# A minibinder on a helix and loop of a Eubacteriaceae flavodoxin family protein

The surface covered in this study is a short helix and its flanking loops on a flavodoxin family protein from Eubacteriaceae. It mixes nonpolar side chains with polar and charged groups. A minibinder of 67 residues lies against it through its first and third helices.

Target sequence: MTKSRNIVVIAASLRRGNSERLGDAFIEGARAAGHHVEKISLQTKKIRYCTGCEACAVTGLCVFSDDAPDIAEKIMNADAVVFALPVYFGSIPGQLKTLFDRMTPYFRKPYRFRKVVVLACADQDRRDMFTGVKQSVESWLYAFSKAKLTDTLFVGGVNHAGDIEGHPALKQAEALGKNLYSIQP

Starting binder sequence: GRDERLVELGRLIVRVAKYIKENVPKEDRDRAIDEANAEFMKAKKKLGVPEGKAREFSRNFRRYVLQ

This is the structural model for those sequences.
């Protein structure tokens, strides 16, 4: 039995759809392995754009008391962070990028997470649909260099809600959640 | 609105911190910090910043200026 971990899953879609379903499959596997998983859907969150005011360089905190600080602190305290997202214009959704920008106050603060996972869906069944997603997450990890993008699951050819049902990626996501901290051959 | 006022307060905090570091002798900085933090606390309270966060802002402001 693996040690129980705290995993935060960010559902970064604007509506419930294929990427959130993929995230739910991951969650099922992670919970079956005994991990504690908190799912955070960005759809219902208020995350204001960073204004560049630089107050956080002085005070260590953003002046806004919207949903972003709470989410950021949960990320900082998790053992692993998972982003379940649709591809928008070859990259991560704007709301997720906004959350990344709002993590500026946390750049120099202690954090626990070491593993980052991306579960991404795109309407086209082409590998190059995900290059910008990977680059965006890895660029964000420049600020959190003890962590790595350890796993990606990219699912093309899914567009409408429900298109991923029956897709082998659902079992792959579940297995990934179950085995995230396993030693595998 | 409230968000614009919070941004304005944030920018003011930055300007005041830099002013104290650049213009106030080290032996006088504690007094300048206390005065600034008292005014910032009033503004944070009016803008609905939770008391715990407002106190953390004040502690971090002092740490920044004295370093």

At the outset, binder helix 1 reaches from the target's Arg48 and Phe64 to its Val58, while helix 3 covers target Val58, Thr59 and Leu61. All structures and binding outcomes here come from computation, not measurement. Each step makes one mutation in the working design, the best design up to that point.

## Along helix 3

The first step changes binder arginine 63 to lysine. Arg63 lies in helix 3 and has no lasting contact with the target. The mutation is predicted to be tolerated, without gain, so the working design keeps arginine. Lysine also stays clear of the target, which probably explains why exchanging these positive side chains matters little.

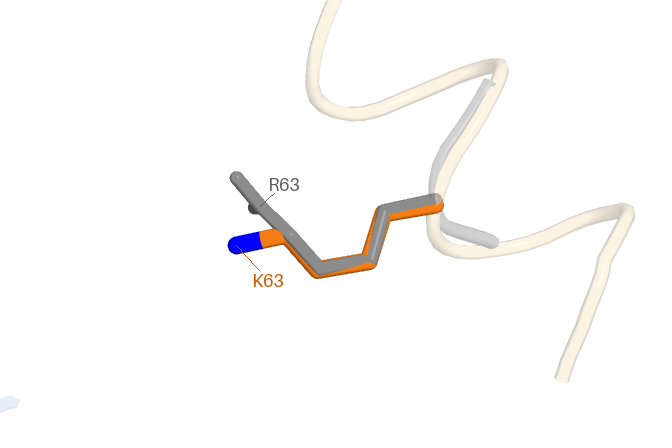
Binder arginine 63 to lysine, with the old side chain gray and the new one orange; target residues, blue in the close-ups, are too distant to appear here. Only one of the repeated predictions is pictured each time, with dashes for its possible hydrogen bonds; some don't hold up in repeat predictions, and the text doesn't count them.

Next comes binder glutamate 56 to lysine, where the glutamate rests against target Leu61. The modelled interface improves, and Lys56 joins the working design. It still meets Leu61, while new contacts appear elsewhere: binder Ile13 touches target Thr59, binder Phe57 reaches target Val63, and binder Lys53 hydrogen bonds to the backbone of target Phe64. The charge reversal may help helix 3 settle against the loop, although Lys56 forms no salt bridge with the target.

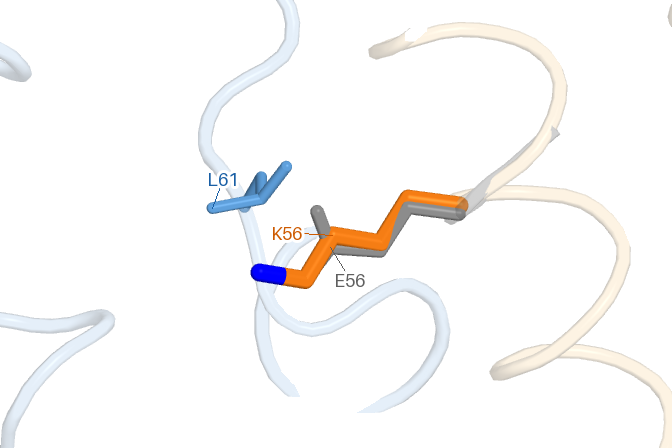
Binder glutamate 56 to lysine, beside target Leu61.

The neighbouring mutation, binder arginine 55 to lysine, concerns a side chain with no persistent target partner. Predicted binding is essentially unchanged, and Arg55 stays. The lysine finds no partner either, consistent with a position outside the interface.

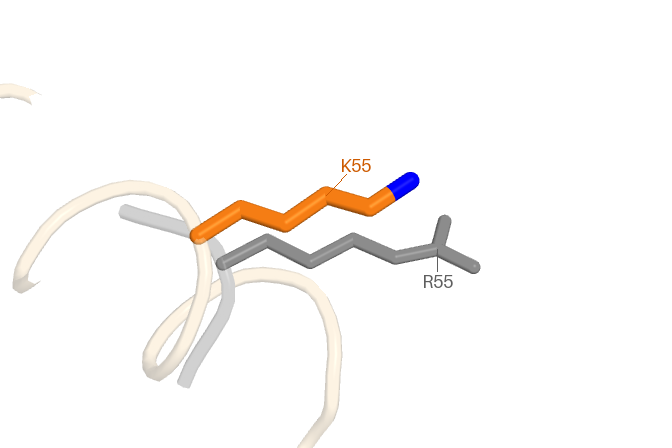
Binder arginine 55 to lysine, with no target residue near enough to show.

Changing binder asparagine 60 to tyrosine replaces a residue that lies against target Thr59 and hydrogen bonds to its backbone. This is predicted to be severely damaging, and Asn60 is retained. The mutant cannot be placed reliably on the target, so its contacts are unknown. Plausibly, the large ring cannot reproduce the hydrogen bond of the compact amide or fit in its space.

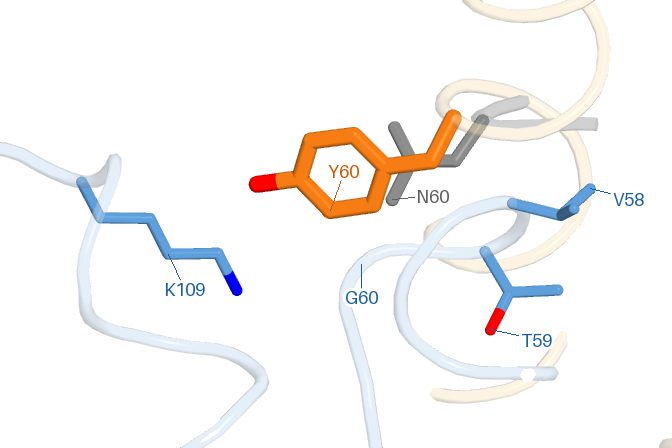
Binder asparagine 60 to tyrosine, with target Val58, Thr59, Gly60 and Lys109.

## Around the target's Phe64

In binder helix 1, valine 7 to leucine lengthens a side chain that touches target Thr51 and Phe64. The modelled interface holds about level, so valine remains. Leu7 keeps Thr51 but trades Phe64 for target Cys53, which loses its contact with binder Arg11. Binder Asn60 also meets target Gly60, and a hydrogen bond joins the backbones of binder Phe61 and target Val58. The gains and losses appear to cancel.

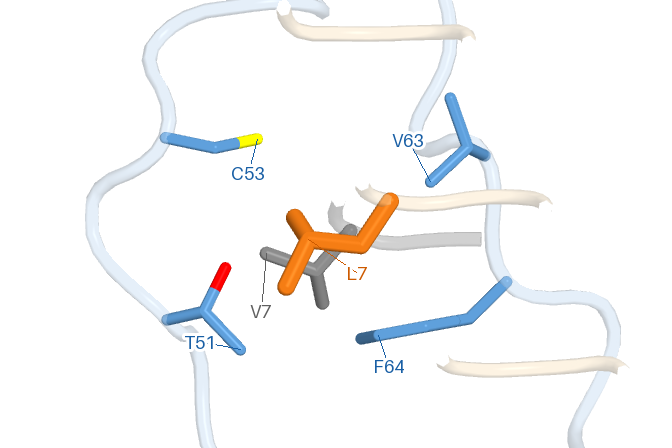
Binder valine 7 to leucine, among target Thr51, Cys53, Val63 and Phe64.

The following step turns binder lysine 53 to leucine. From helix 3, Lys53 leans on target Leu61 and hydrogen bonds to target Ser65 and the backbone of Cys62 and Phe64. The mutation is predicted to weaken binding greatly and is set aside. Leucine preserves the Leu61 contact but none of the hydrogen bonds, suggesting that this loop needs the lysine's ammonium tip as well as its hydrocarbon stem.

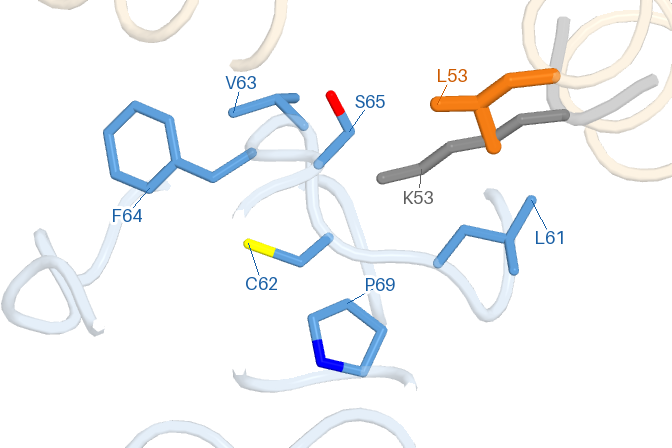
Binder lysine 53 to leucine, with target Leu61, Cys62, Val63, Phe64, Ser65 and Pro69.

## Helix 2, behind the contact face

Binder lysine 44 to tyrosine puts an aromatic ring in helix 2, where the lysine makes no regular contact with the target. The change is predicted to be advantageous and is carried forward. Tyr44 does not engage the target either, although the backbone of binder Phe61 now hydrogen bonds to that of target Val58. An indirect effect on the binder's helices is possible, but the contacts at position 44 do not explain the gain.

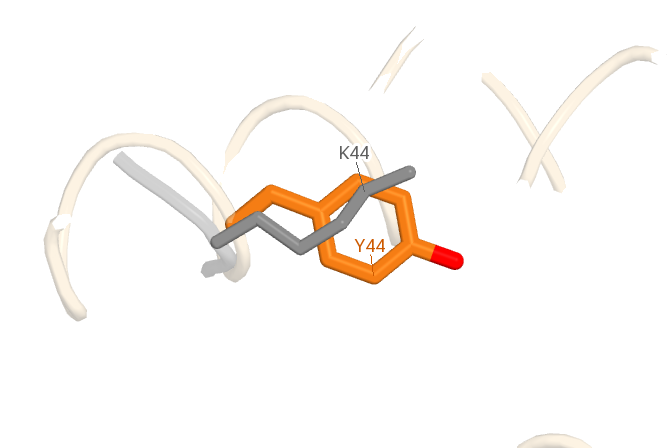
Binder lysine 44 to tyrosine, with no target residue in drawing range.

## The contact face of helix 1

Binder alanine 17 to valine enlarges a methyl side chain that sits against target Val58. The modelled interface deteriorates, and alanine is kept. Val17 still touches Val58, and binder Tyr64 gains target Ala57, but the backbone hydrogen bond from binder Phe61 disappears. The added bulk probably hinders close approach to the target helix.

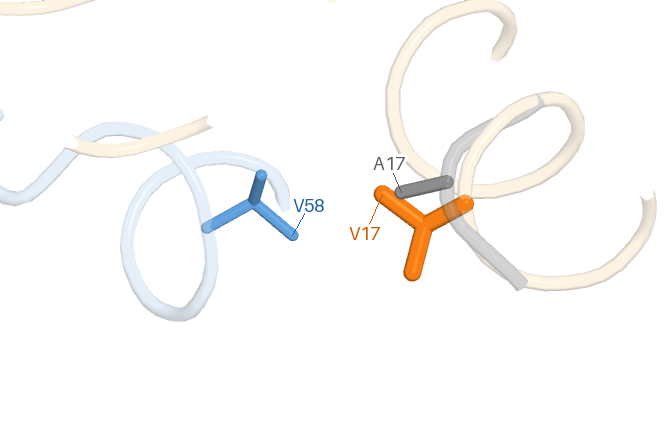
Binder alanine 17 to valine, facing target Val58.

At the same binder position, alanine 17 to methionine replaces the methyl beside target Val58 with a long, flexible chain. This is predicted to impair binding severely, so Ala17 again remains. Methionine keeps the Val58 contact and binder Tyr64 reaches target Ala57, while binder Phe57 parts from target Val63. Together with the valine result, this suggests a space too tight for larger side chains, branched or not.

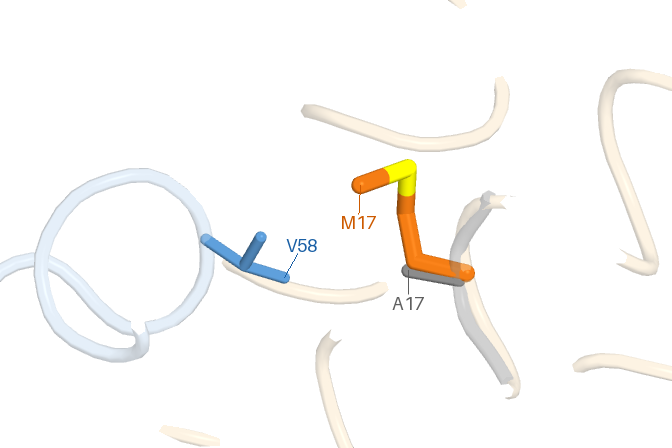
Binder alanine 17 to methionine, facing target Val58.

Near the start of the helix, binder leucine 6 to alanine shortens a residue nestled against target Val63 and Phe64. The modelled interface deteriorates sharply, and the working design keeps Leu6. Alanine has the same neighbours, and binder Val14 gains target Ala55, but binder Phe57 loses target Val63. A methyl group can apparently reach this nonpolar patch without filling it as leucine does.

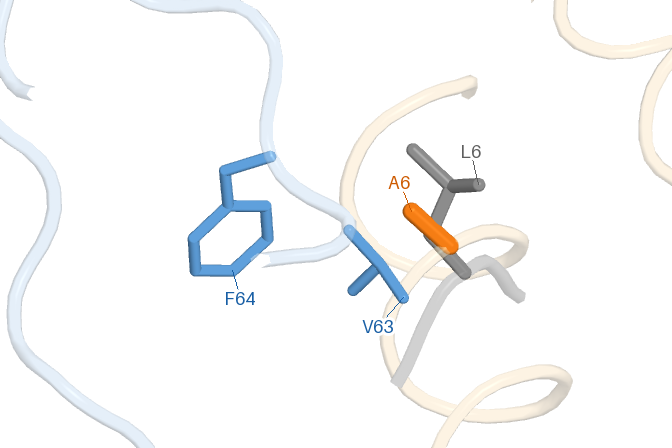
Binder leucine 6 to alanine, beside target Val63 and Phe64.

Binder arginine 11 to glutamine removes the charge from a residue that only grazes target Thr51 and Cys53. The mutation is predicted to be tolerated but brings no advantage, and it is not adopted. Glutamine brushes Cys53, and the backbone hydrogen bond between binder Phe61 and target Val58 is lost. Neither that bond nor the arginine's charge seems decisive.

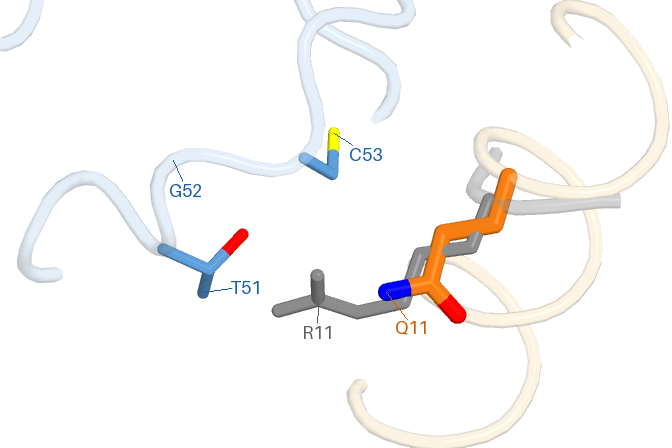
Binder arginine 11 to glutamine, near target Thr51, Gly52 and Cys53.

## Over the target's Thr59, Leu61 and Val63

Back in helix 3, binder phenylalanine 57 to methionine replaces a ring that spans target Thr59, Leu61 and Val63. This step is predicted to strengthen binding, and Met57 enters the working design. Methionine covers the same residues, while binder Tyr64 gains target Ala57 and binder Phe61 gives up its backbone hydrogen bond to target Val58. A long, unbranched chain may follow this surface better than a rigid ring while matching its reach.

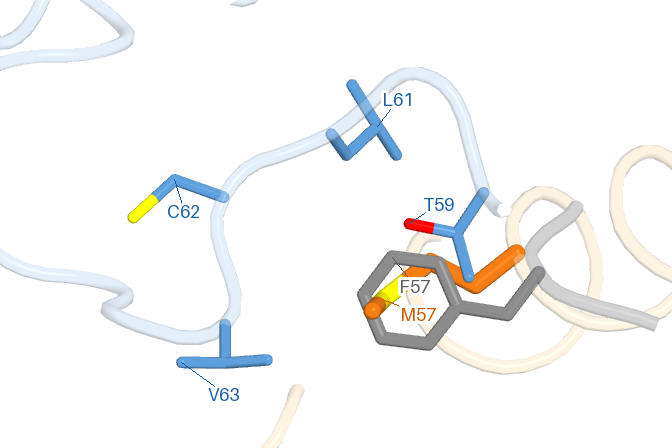
Binder phenylalanine 57 to methionine, over target Thr59, Leu61, Cys62 and Val63.

Binder methionine 57 to leucine then substitutes a branched side chain for the one lying across target Thr59, Leu61 and Val63. The mutation is predicted to be highly damaging, and methionine stays. Leucine meets Thr59 and Leu61 but misses Val63, and binder Ile13 and Tyr64 lose target Thr59 and Ala57, respectively. Since phenylalanine and methionine both extend to Val63, reach and shape probably matter here beyond nonpolar character alone.

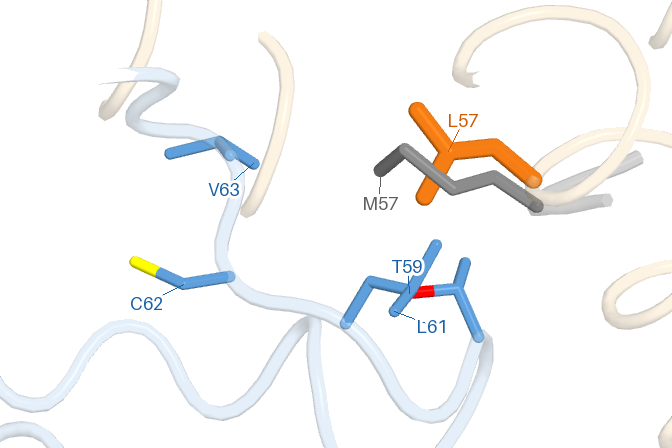
Binder methionine 57 to leucine, over target Thr59, Leu61, Cys62 and Val63.

## The target helix and the binder's outer side

Binder valine 14 to methionine alters a helix 1 residue seated on target Glu54 and Ala55. A large weakening of binding is predicted, so Val14 is retained. Methionine keeps Glu54 but touches target Val58 in place of Ala55. The longer chain likely cannot occupy the shallow seat that suits valine.

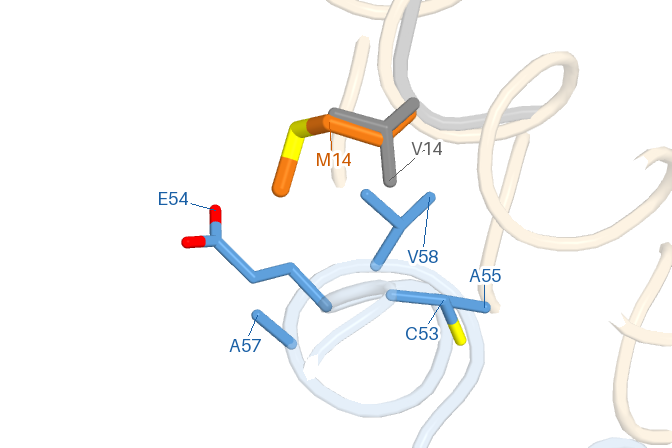
Binder valine 14 to methionine, with target Cys53, Glu54, Ala55, Ala57 and Val58.

In helix 2, binder arginine 31 to lysine exchanges a residue that has no stable hold on the target. The modelled interface neither improves nor deteriorates appreciably, and arginine stays. Lysine likewise remains off the interface, where preserving the charge presumably disturbs little.

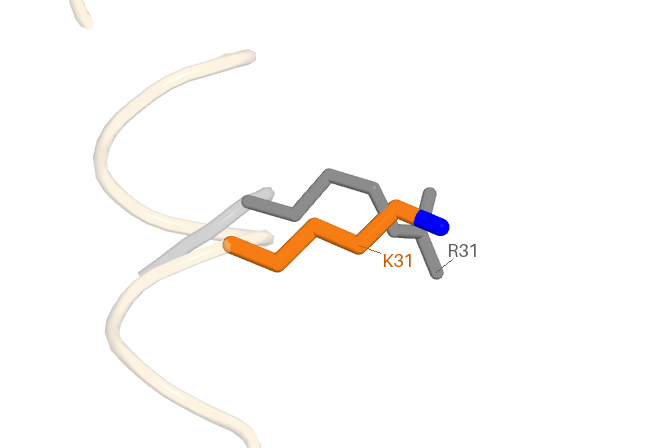
Binder arginine 31 to lysine, with no target residue close enough to draw.

## The interface as a whole

The best design carries glutamate 56 to lysine, lysine 44 to tyrosine and phenylalanine 57 to methionine. Together they are predicted to improve binding greatly over the start, and the interface is modelled with confidence.

Final binder sequence: GRDERLVELGRLIVRVAKYIKENVPKEDRDRAIDEANAEFMKAYKKLGVPEGKARKMSRNFRRYVLQ

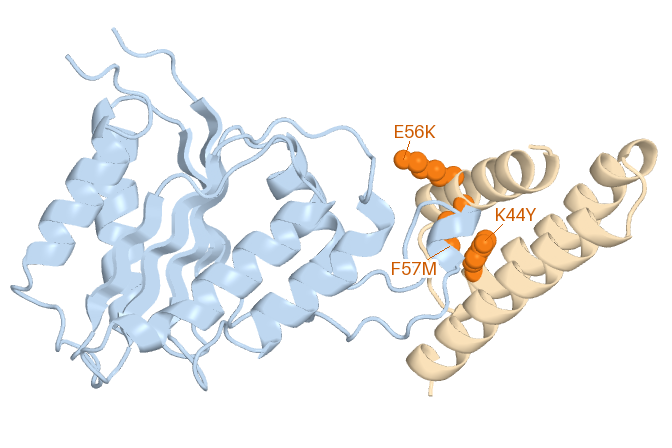
The final complex, with the target pale blue, the binder pale orange and the side chains that differ from the start as orange spheres.

On binder helix 1, the predictions favor nonpolar side chains of closely matched size: a full leucine at position 6 against target Val63 and Phe64, a compact valine at 14 against target Glu54 and Ala55, and a small alanine at 17 against target Val58. Position 7 accepts valine or leucine, and position 11 arginine or glutamine. Binder Asp3 forms a salt bridge with target Arg48, and binder Ile13, Phe61 and Tyr64 surround target Val58, though no mutation tests these residues.

On helix 3, they favor hydrogen bonds to the target backbone from binder Lys53 and Asn60, lysine over glutamate at 56, and a long, flexible methionine at 57 that reaches target Val63. Away from the contact face, tyrosine is preferred to lysine at binder position 44 for unclear reasons, while exchanging arginine for lysine offers nothing. The binder changes to avoid, according to the predictions, are added bulk at 14 or 17, shorter side chains at 6 or 57, and replacements that sacrifice the hydrogen bonds at 53 or 60.